Designing a nanobody against a molybdopterin synthase sulfur carrier subunit

The starting design is a nanobody (VHH) of 116 residues, and it has no well-defined position on its target, the molybdopterin synthase sulfur carrier subunit from Arcobacteraceae. All structures and binding effects here are computed estimates that only experiments could confirm.

Target: MAKVYIPRTLRLFTNGDFEIILGGEKISDVVSNLVGKYQDLENYIFTNEGRLKSFVNIYLNEEDIKRLDNLETKVYDDDKILLVPSITD

Starting design: QVQLQESGGGLVQPGGSLRLSCAASGDISKFLEMGWYRQSPGKQRELVATIEMGGGTYHVYSVKGRFTISRENAKNAWYLQMNSLKPEDTGVYYCHAYSFKYGESWGQGTQVTVSS

The two are predicted to dock like this:
């Protein structure tokens, strides 16, 4: 199971939860399970067509998944995932 | 584990400016979130501003447009520029950080007093 960190700006949608243990074999699975648990996140991180919004960045073990296999990046037990909106207020 | 030390607090007149600094003992490029909180006497500590690993910032409504959070990874430090200070900004300001390795870390606090 991987540990997902929710930044301060998104915790309104997770009822204040900021460290969440989720399963999945790849990043897309983990993100789907995340929005399955916190449905209010869905419109924030996905387009209506099911793609990640361009402002949402994901890091796996401190590496931007754009430098890996994007949403197909494999996830193993004890991996650490950071979800970061790059929208500056 | 990670030690955080604030500096730059003090006494200032309304309308004045201060710049707070937070120095970290660790590599802040590994921090997921860095921020500033404040606490007025008799009140709970409240969020002021955050900056995330990717560079995104957030400021609470009461300080937006007056305060600016920034960071310098090369110096292992982040800052709060406070302009147009008001008496209601008075309080103890704490720097805060989160990383997977160390969890939450807090500074000891620096006093900011805005008074005539």
């Amino acid at each position: 199971m991987a540990k997902v960190y929710i930044p301060r700006t998104l915790r309104l949608f997770t009822n204040g939860d900021f460290e969440i243990i989720l399963g999945g074999e790849k990043i897309s699975d983990v993100v789907s399970n995340l929005v399955g648990k916190y449905q209010d996140l869905e419109n924030y991180i996905f387009t209506n067509e099911g793609r990640l919004k361009s402002f949402v960045n994901i890091y796996l073990n401190e590496e931007d998944i754009k430098r890996l296999d994007n949403l197909e990046t494999k996830v193993y037990d004890d991996d650490k995932i950071l979800l970061v909106p790059s929208i500056t207020d | 584990q990670v030690q955080l030390q604030e500096s730059g607090g003090g006494l200032v007149q309304p309308g004045g400016s201060l710049r707070l600094s937070c120095a970290a003992s660790g590599d802040i490029s590994k921090f997921l979130e860095m921020g500033w909180y404040r606490q007025s006497p008799g009140k709970q500590r409240e969020l002021v501003a955050t900056i995330e690993m990717g560079g995104g910032t957030y400021h609470v409504y009461s300080v937006k447009g007056r305060f600016t959070i920034s960071r310098e990874n090369a110096k292992n430090a982040w800052y709060l520029q406070m302009n147009s200070l008001k008496p209601e900004d008075t309080g103890v300001y704490y720097c805060h950080a989160y990383s997977f390795k160390y969890g939450e870390s807090w500074g000891q606090g620096t006093q900011v007093t805005v008074s005539s």

Residues are numbered sequentially along each chain, without an antibody numbering scheme. Mutations are always in the binder, and each candidate is built on and compared with the current lead, the best design up to that point.

Candidate 1. By the calculation, Y58W in CDR2 appears to compromise binding. Tryptophan offers a larger aromatic surface than tyrosine, but neither version docks reliably, so no contact explains the drop.

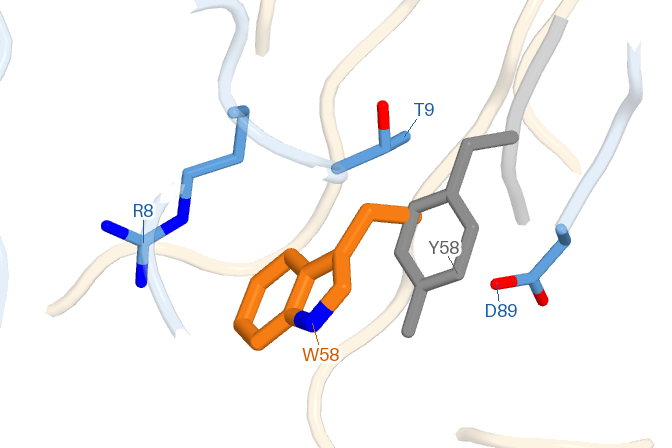
Y58W near target Arg8, Thr9 and Asp89, with the old side chain gray, the new one orange and target residues blue. Throughout, dashed lines are the polar contacts of just the one model drawn; the discussion ignores those that don't recur across predictions.

Candidate 2. The predicted outcome of E52R in CDR2 is a less stable complex. The mutation reverses a charge and lengthens the side chain, but with the binder's placement still uncertain, we cannot say which matters.

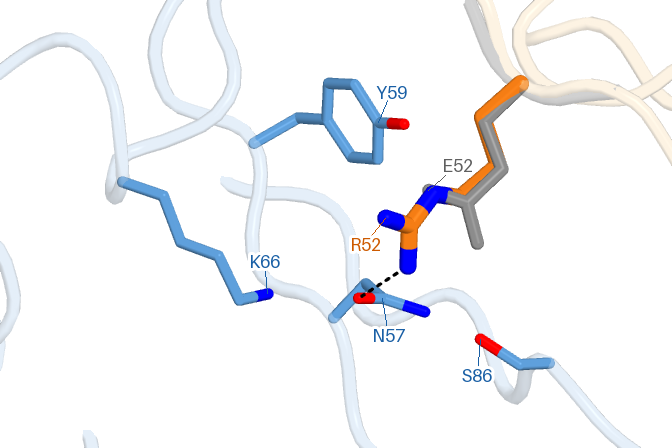
E52R near target Asn57, Tyr59, Lys66 and Ser86, with the old binder laid onto the new pose.

Candidate 3. It would seem that E52D in CDR2 with F100Y in CDR3 leaves predicted affinity about where it was. Both are conservative, one shortening an acid and the other adding a hydroxyl. The binder remains unsettled, and the starting design stays the lead.

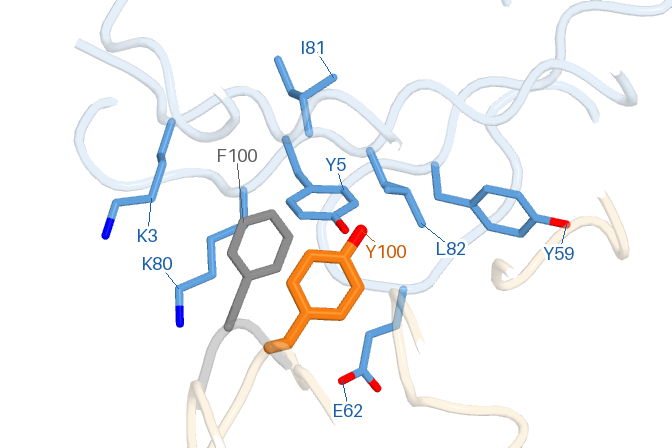
F100Y near target Tyr59, Glu62, Lys80 and Leu82.

Candidate 4. Following Y98R in CDR3, the binder is expected to bind more weakly. A flexible cation replaces an aromatic ring, and again there is no trustworthy interface to interpret.

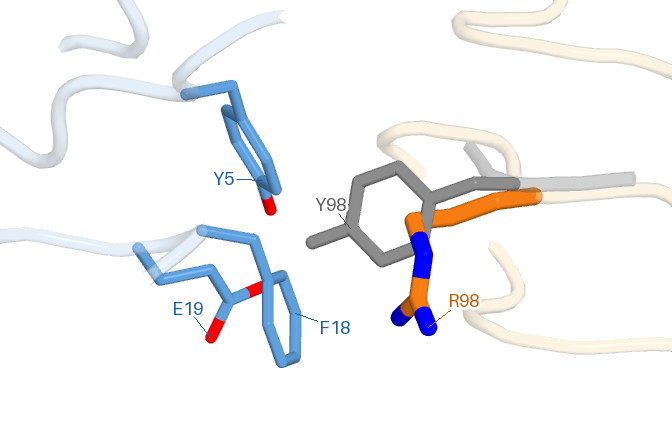
Y98R near target Tyr5, Phe18 and Glu19.

Candidate 5. Relative to the current lead, E33Y in CDR1 with F100Y seems to disfavor complex formation in the model. No definite pose emerges. Since F100Y also occurs in the neutral candidate 3, suspicion falls on losing the acid at 33, though neither mutation is tested alone.

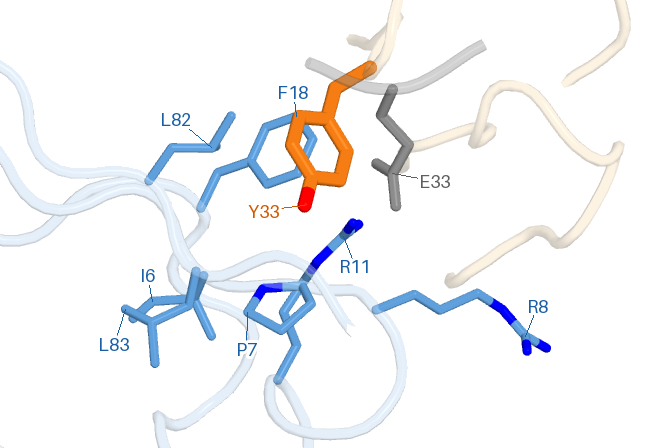
E33Y near target Pro7, Arg8, Arg11 and Phe18.

Candidate 6. In the prediction, L32I in CDR1 with G103D in CDR3 appears to boost binding greatly. The binder now docks in a defined way. Its Ile32 packs against target Tyr5, Phe18 and Leu82, a hydrophobic patch formed by strand and loop residues, while its Asp103 forms a salt bridge with target Lys80. Isoleucine branches closer to the backbone than leucine and may fit this patch better, but the two mutations share the credit. This becomes the current lead.

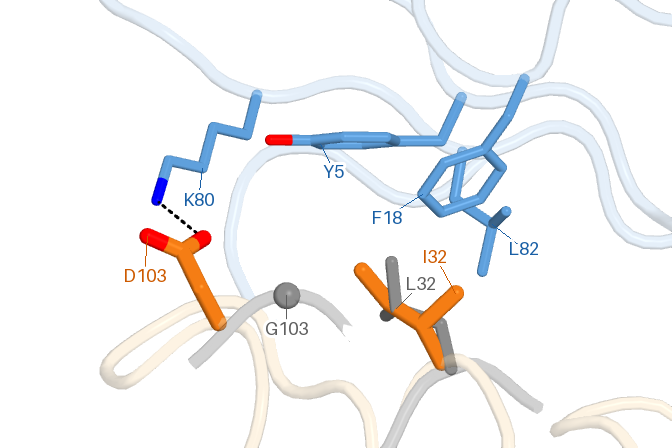
L32I and G103D with target Tyr5, Phe18, Lys80 and Leu82.

Candidate 7. The computed outcome of I32L with E52D is a severely destabilized complex. In the lead, Ile32 covers the hydrophobic patch and Glu52 hydrogen-bonds to the backbone of target Arg8, which a shorter aspartate may not reach. The variant loses its defined pose despite retaining Asp103, so that acid is not sufficient by itself.

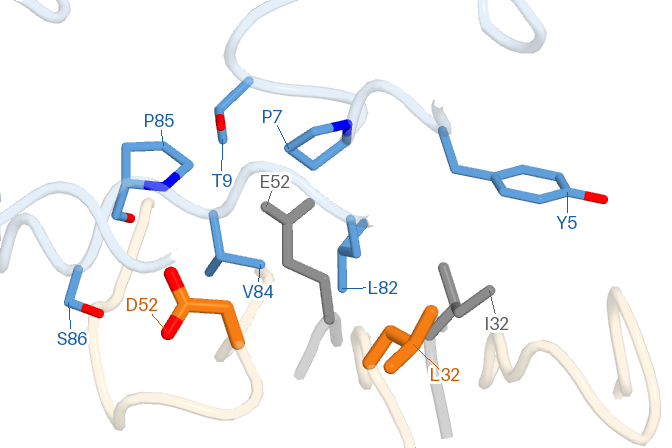
E52D and I32L near target Tyr5, Pro7, Thr9 and Leu82.

Candidate 8. It would seem that T50R in CDR2 with Y98I leaves predicted affinity far lower. The lead's Thr50 only grazes target Arg8, and its Tyr98 lies against target Tyr5 and Phe18. The variant cannot be placed reliably. An arginine beside Arg8 could be repelled, and isoleucine lacks the flat face of a ring, so either may be responsible.

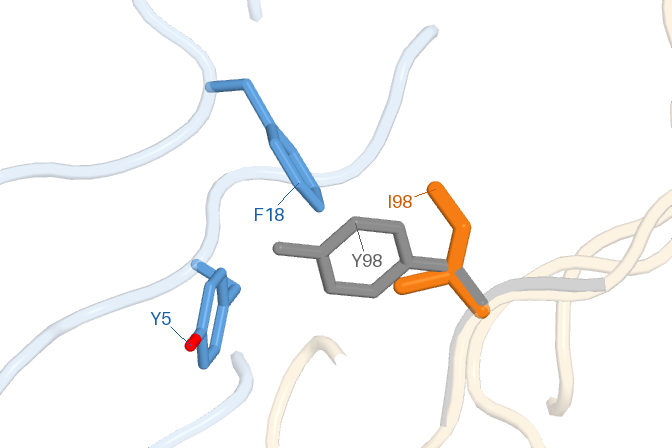
Y98I with target Tyr5 and Phe18, the variant laid onto the earlier design's pose.

Candidate 9. Following E33Q with D103Y, the binder is expected to bind much more weakly. Both mutations remove acids that pair with target bases: Glu33 with the helical Arg8 and Arg11, and Asp103 with Lys80. Glutamine keeps the shape of glutamate but not its charge. The pose dissolves, plausibly because these salt bridges help orient the binder.

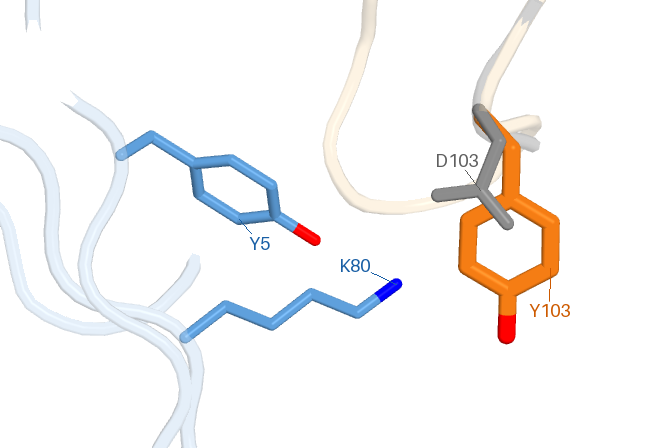
D103Y with target Tyr5 and Lys80, the variant laid onto the earlier design's pose.

Candidate 10. Relative to the current lead, I32P with G56T in CDR2 is predicted to disfavor complex formation. The binder still docks, and Pro32 reaches target Tyr5 and Leu82, but neither it nor binder Tyr98 packs against Phe18. Binder Asp103 also comes close to target Glu19, a like charge. These costs apparently outweigh two gains: Thr56 packs against target Ile87, which glycine only brushes, and binder Glu33 hydrogen-bonds to Tyr5.

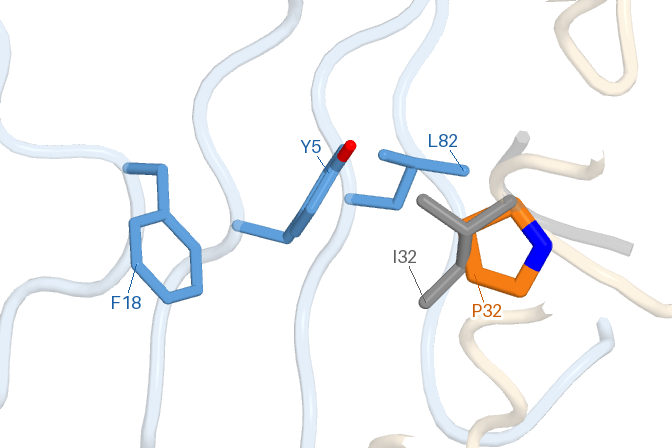
I32P with target Tyr5, Phe18 and Leu82.

Candidate 11. By the calculation, Y98W with F100V appears to compromise binding severely. The lead's Phe100 nestles against target Asn61, Glu62, Lys80 and Leu82, and its backbone hydrogen-bonds to Lys80. Valine is probably too small to fill that space, while tryptophan may crowd target Tyr5 and Phe18. No dependable pose remains to separate these ideas.

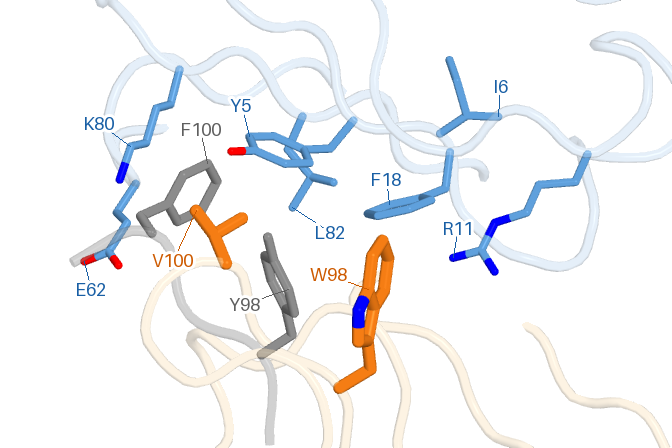
F100V and Y98W near target Tyr5, Phe18, Glu62, Lys80 and Leu82.

Candidate 12. The modelled outcome of M53L in CDR2 is a greatly destabilized complex. Met53 lies against the target's strand residues Tyr59 and Leu82, whereas the leucine variant has no settled position. Both side chains are hydrophobic, so methionine's reach and flexibility probably matter.

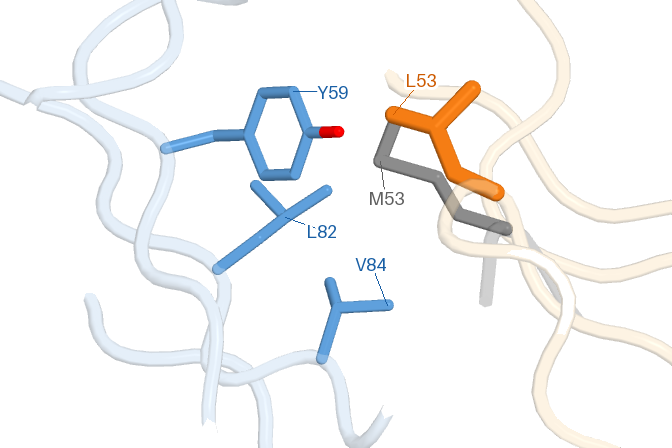
M53L near target Tyr59, Leu82 and Val84.

Candidate 13. It would seem that M53F with D103G leaves predicted affinity lower. Phe53 still packs against target Tyr59 and Leu82, but the salt bridge to Lys80 is gone and the binder shifts. Its Phe100 loses both the packing with Glu62 and the backbone hydrogen bond to Lys80. New links from binder Lys30, Glu33 and Thr57 to target Glu62, Tyr5 and Asp89, respectively, apparently do not compensate. Docking can therefore survive without Asp103.

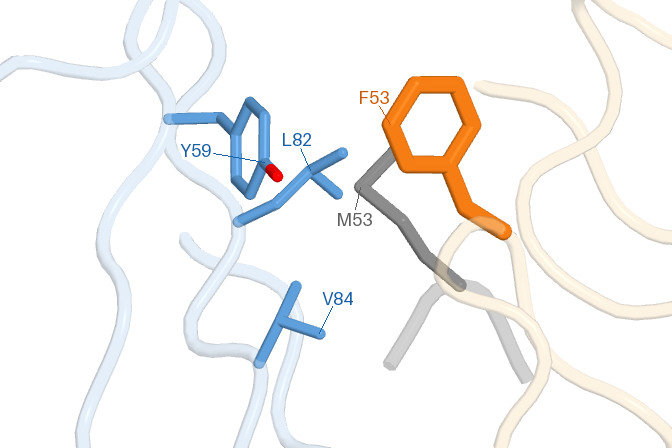
M53F with target Tyr59, Leu82 and Val84.

Candidate 14. Following K30R in CDR1, the binder is expected to bind far more weakly. Lys30 rests against target Glu62 and hydrogen-bonds to its backbone. Arginine keeps the charge, yet the defined pose is lost, perhaps because its broad guanidinium group fits poorly where a compact amine sits.

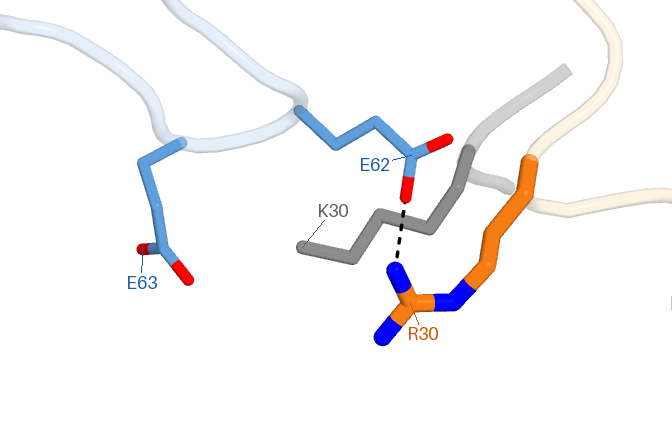
K30R near target Glu62 and Glu63.

Candidate 15. Relative to the current lead, E52W with G56Y is predicted to strongly disfavor complex formation. Two bulky rings enter CDR2, replacing the glutamate that bonds to the backbone of target Arg8 and a glycine at the edge of target Ile87. Docking becomes uncertain, which could reflect crowding, the lost hydrogen bond or both.

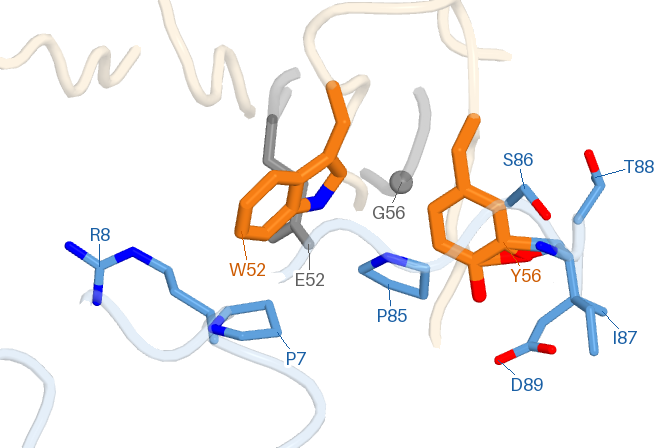
E52W and G56Y near target Pro7, Arg8, Ile87 and Asp89.

Candidate 16. In the prediction, Y98F appears to boost binding. Phe98 packs against target Tyr5 and Phe18 just as tyrosine does, and binder Glu52 gains a contact with target Pro7. Only a hydroxyl is removed, which suggests that this site prefers a nonpolar ring of about this size. The candidate becomes the current lead.

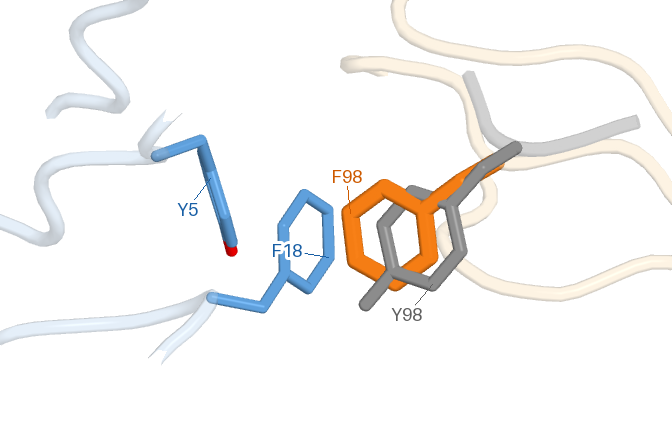
Y98F with target Tyr5 and Phe18.

Candidate 17. The computed outcome of G55W with G56Q, both in CDR2, is a more stable complex. Neither glycine makes lasting contact in the current lead. Gln56 now packs against the target's helical Thr9, while Trp55 just brushes Ile87. The added surface may explain the gain, although neither mutation is isolated. Both are carried forward.

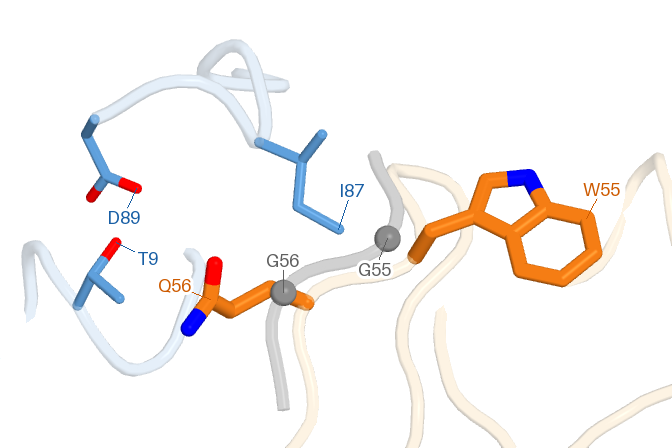
G56Q and G55W with target Thr9, Ile87 and Asp89.

Candidate 18. It would seem that E33L with G54Q in CDR2 leaves predicted affinity far lower. Leucine cannot form the salt bridges of Glu33 with target Arg8 and Arg11, and glutamine adds bulk where Gly54 skims target Val84 and Ile87. The binder no longer docks reliably. As in candidate 9, the acid at 33 is lost alongside another change, so its share is uncertain.

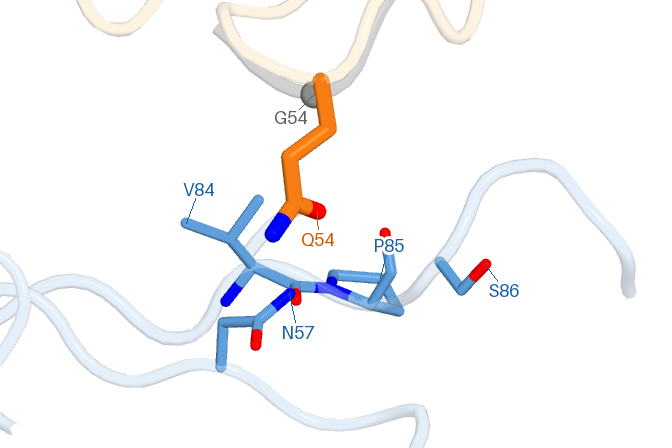
G54Q near target Asn57, Val84, Pro85 and Ser86, the variant laid onto the earlier design's pose.

The best design overall is candidate 17, carrying L32I, G55W, G56Q, Y98F and G103D. It has a confidently modelled interface and is predicted to bind far better than the start.

Final design: QVQLQESGGGLVQPGGSLRLSCAASGDISKFIEMGWYRQSPGKQRELVATIEMGWQTYHVYSVKGRFTISRENAKNAWYLQMNSLKPEDTGVYYCHAFSFKYDESWGQGTQVTVSS

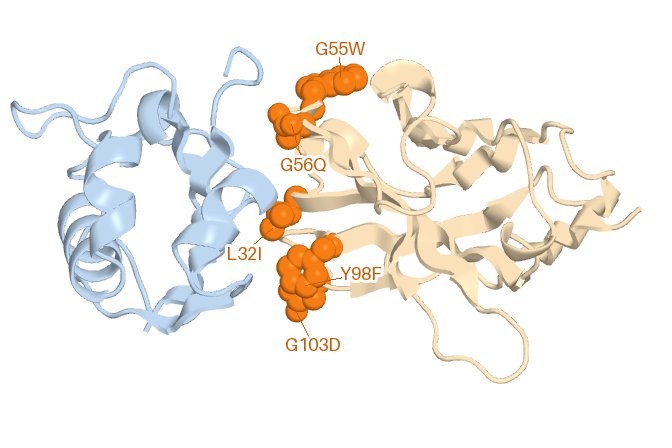
The whole final complex, with the target pale blue, the binder pale orange and side chains that differ from the start as orange spheres.

What does this target want? The predictions favor a closely fitted hydrophobic center: binder Ile32 and Phe98 against target Tyr5 and Phe18, Met53 against Tyr59, and Phe100 beside the Asn61–Glu62 loop, with target Leu82 shared by positions 32, 53 and 100. Around it they favor acids at binder 33 and 103, facing the target's Arg8–Arg11 pair and Lys80, and lysine at 30 to reach the backbone of Glu62. In CDR2, Thr50, Glu52 and Tyr58 gather around target Arg8, and there is room for tryptophan at 55 together with glutamine at 56.

The predictions argue against leucine at 53 and arginine at 30, conservative as they look. Mostly on the evidence of paired mutations, they also discourage removing the acids at 33, 52 and 103, giving up the rings at 98 and 100, or enlarging Gly54.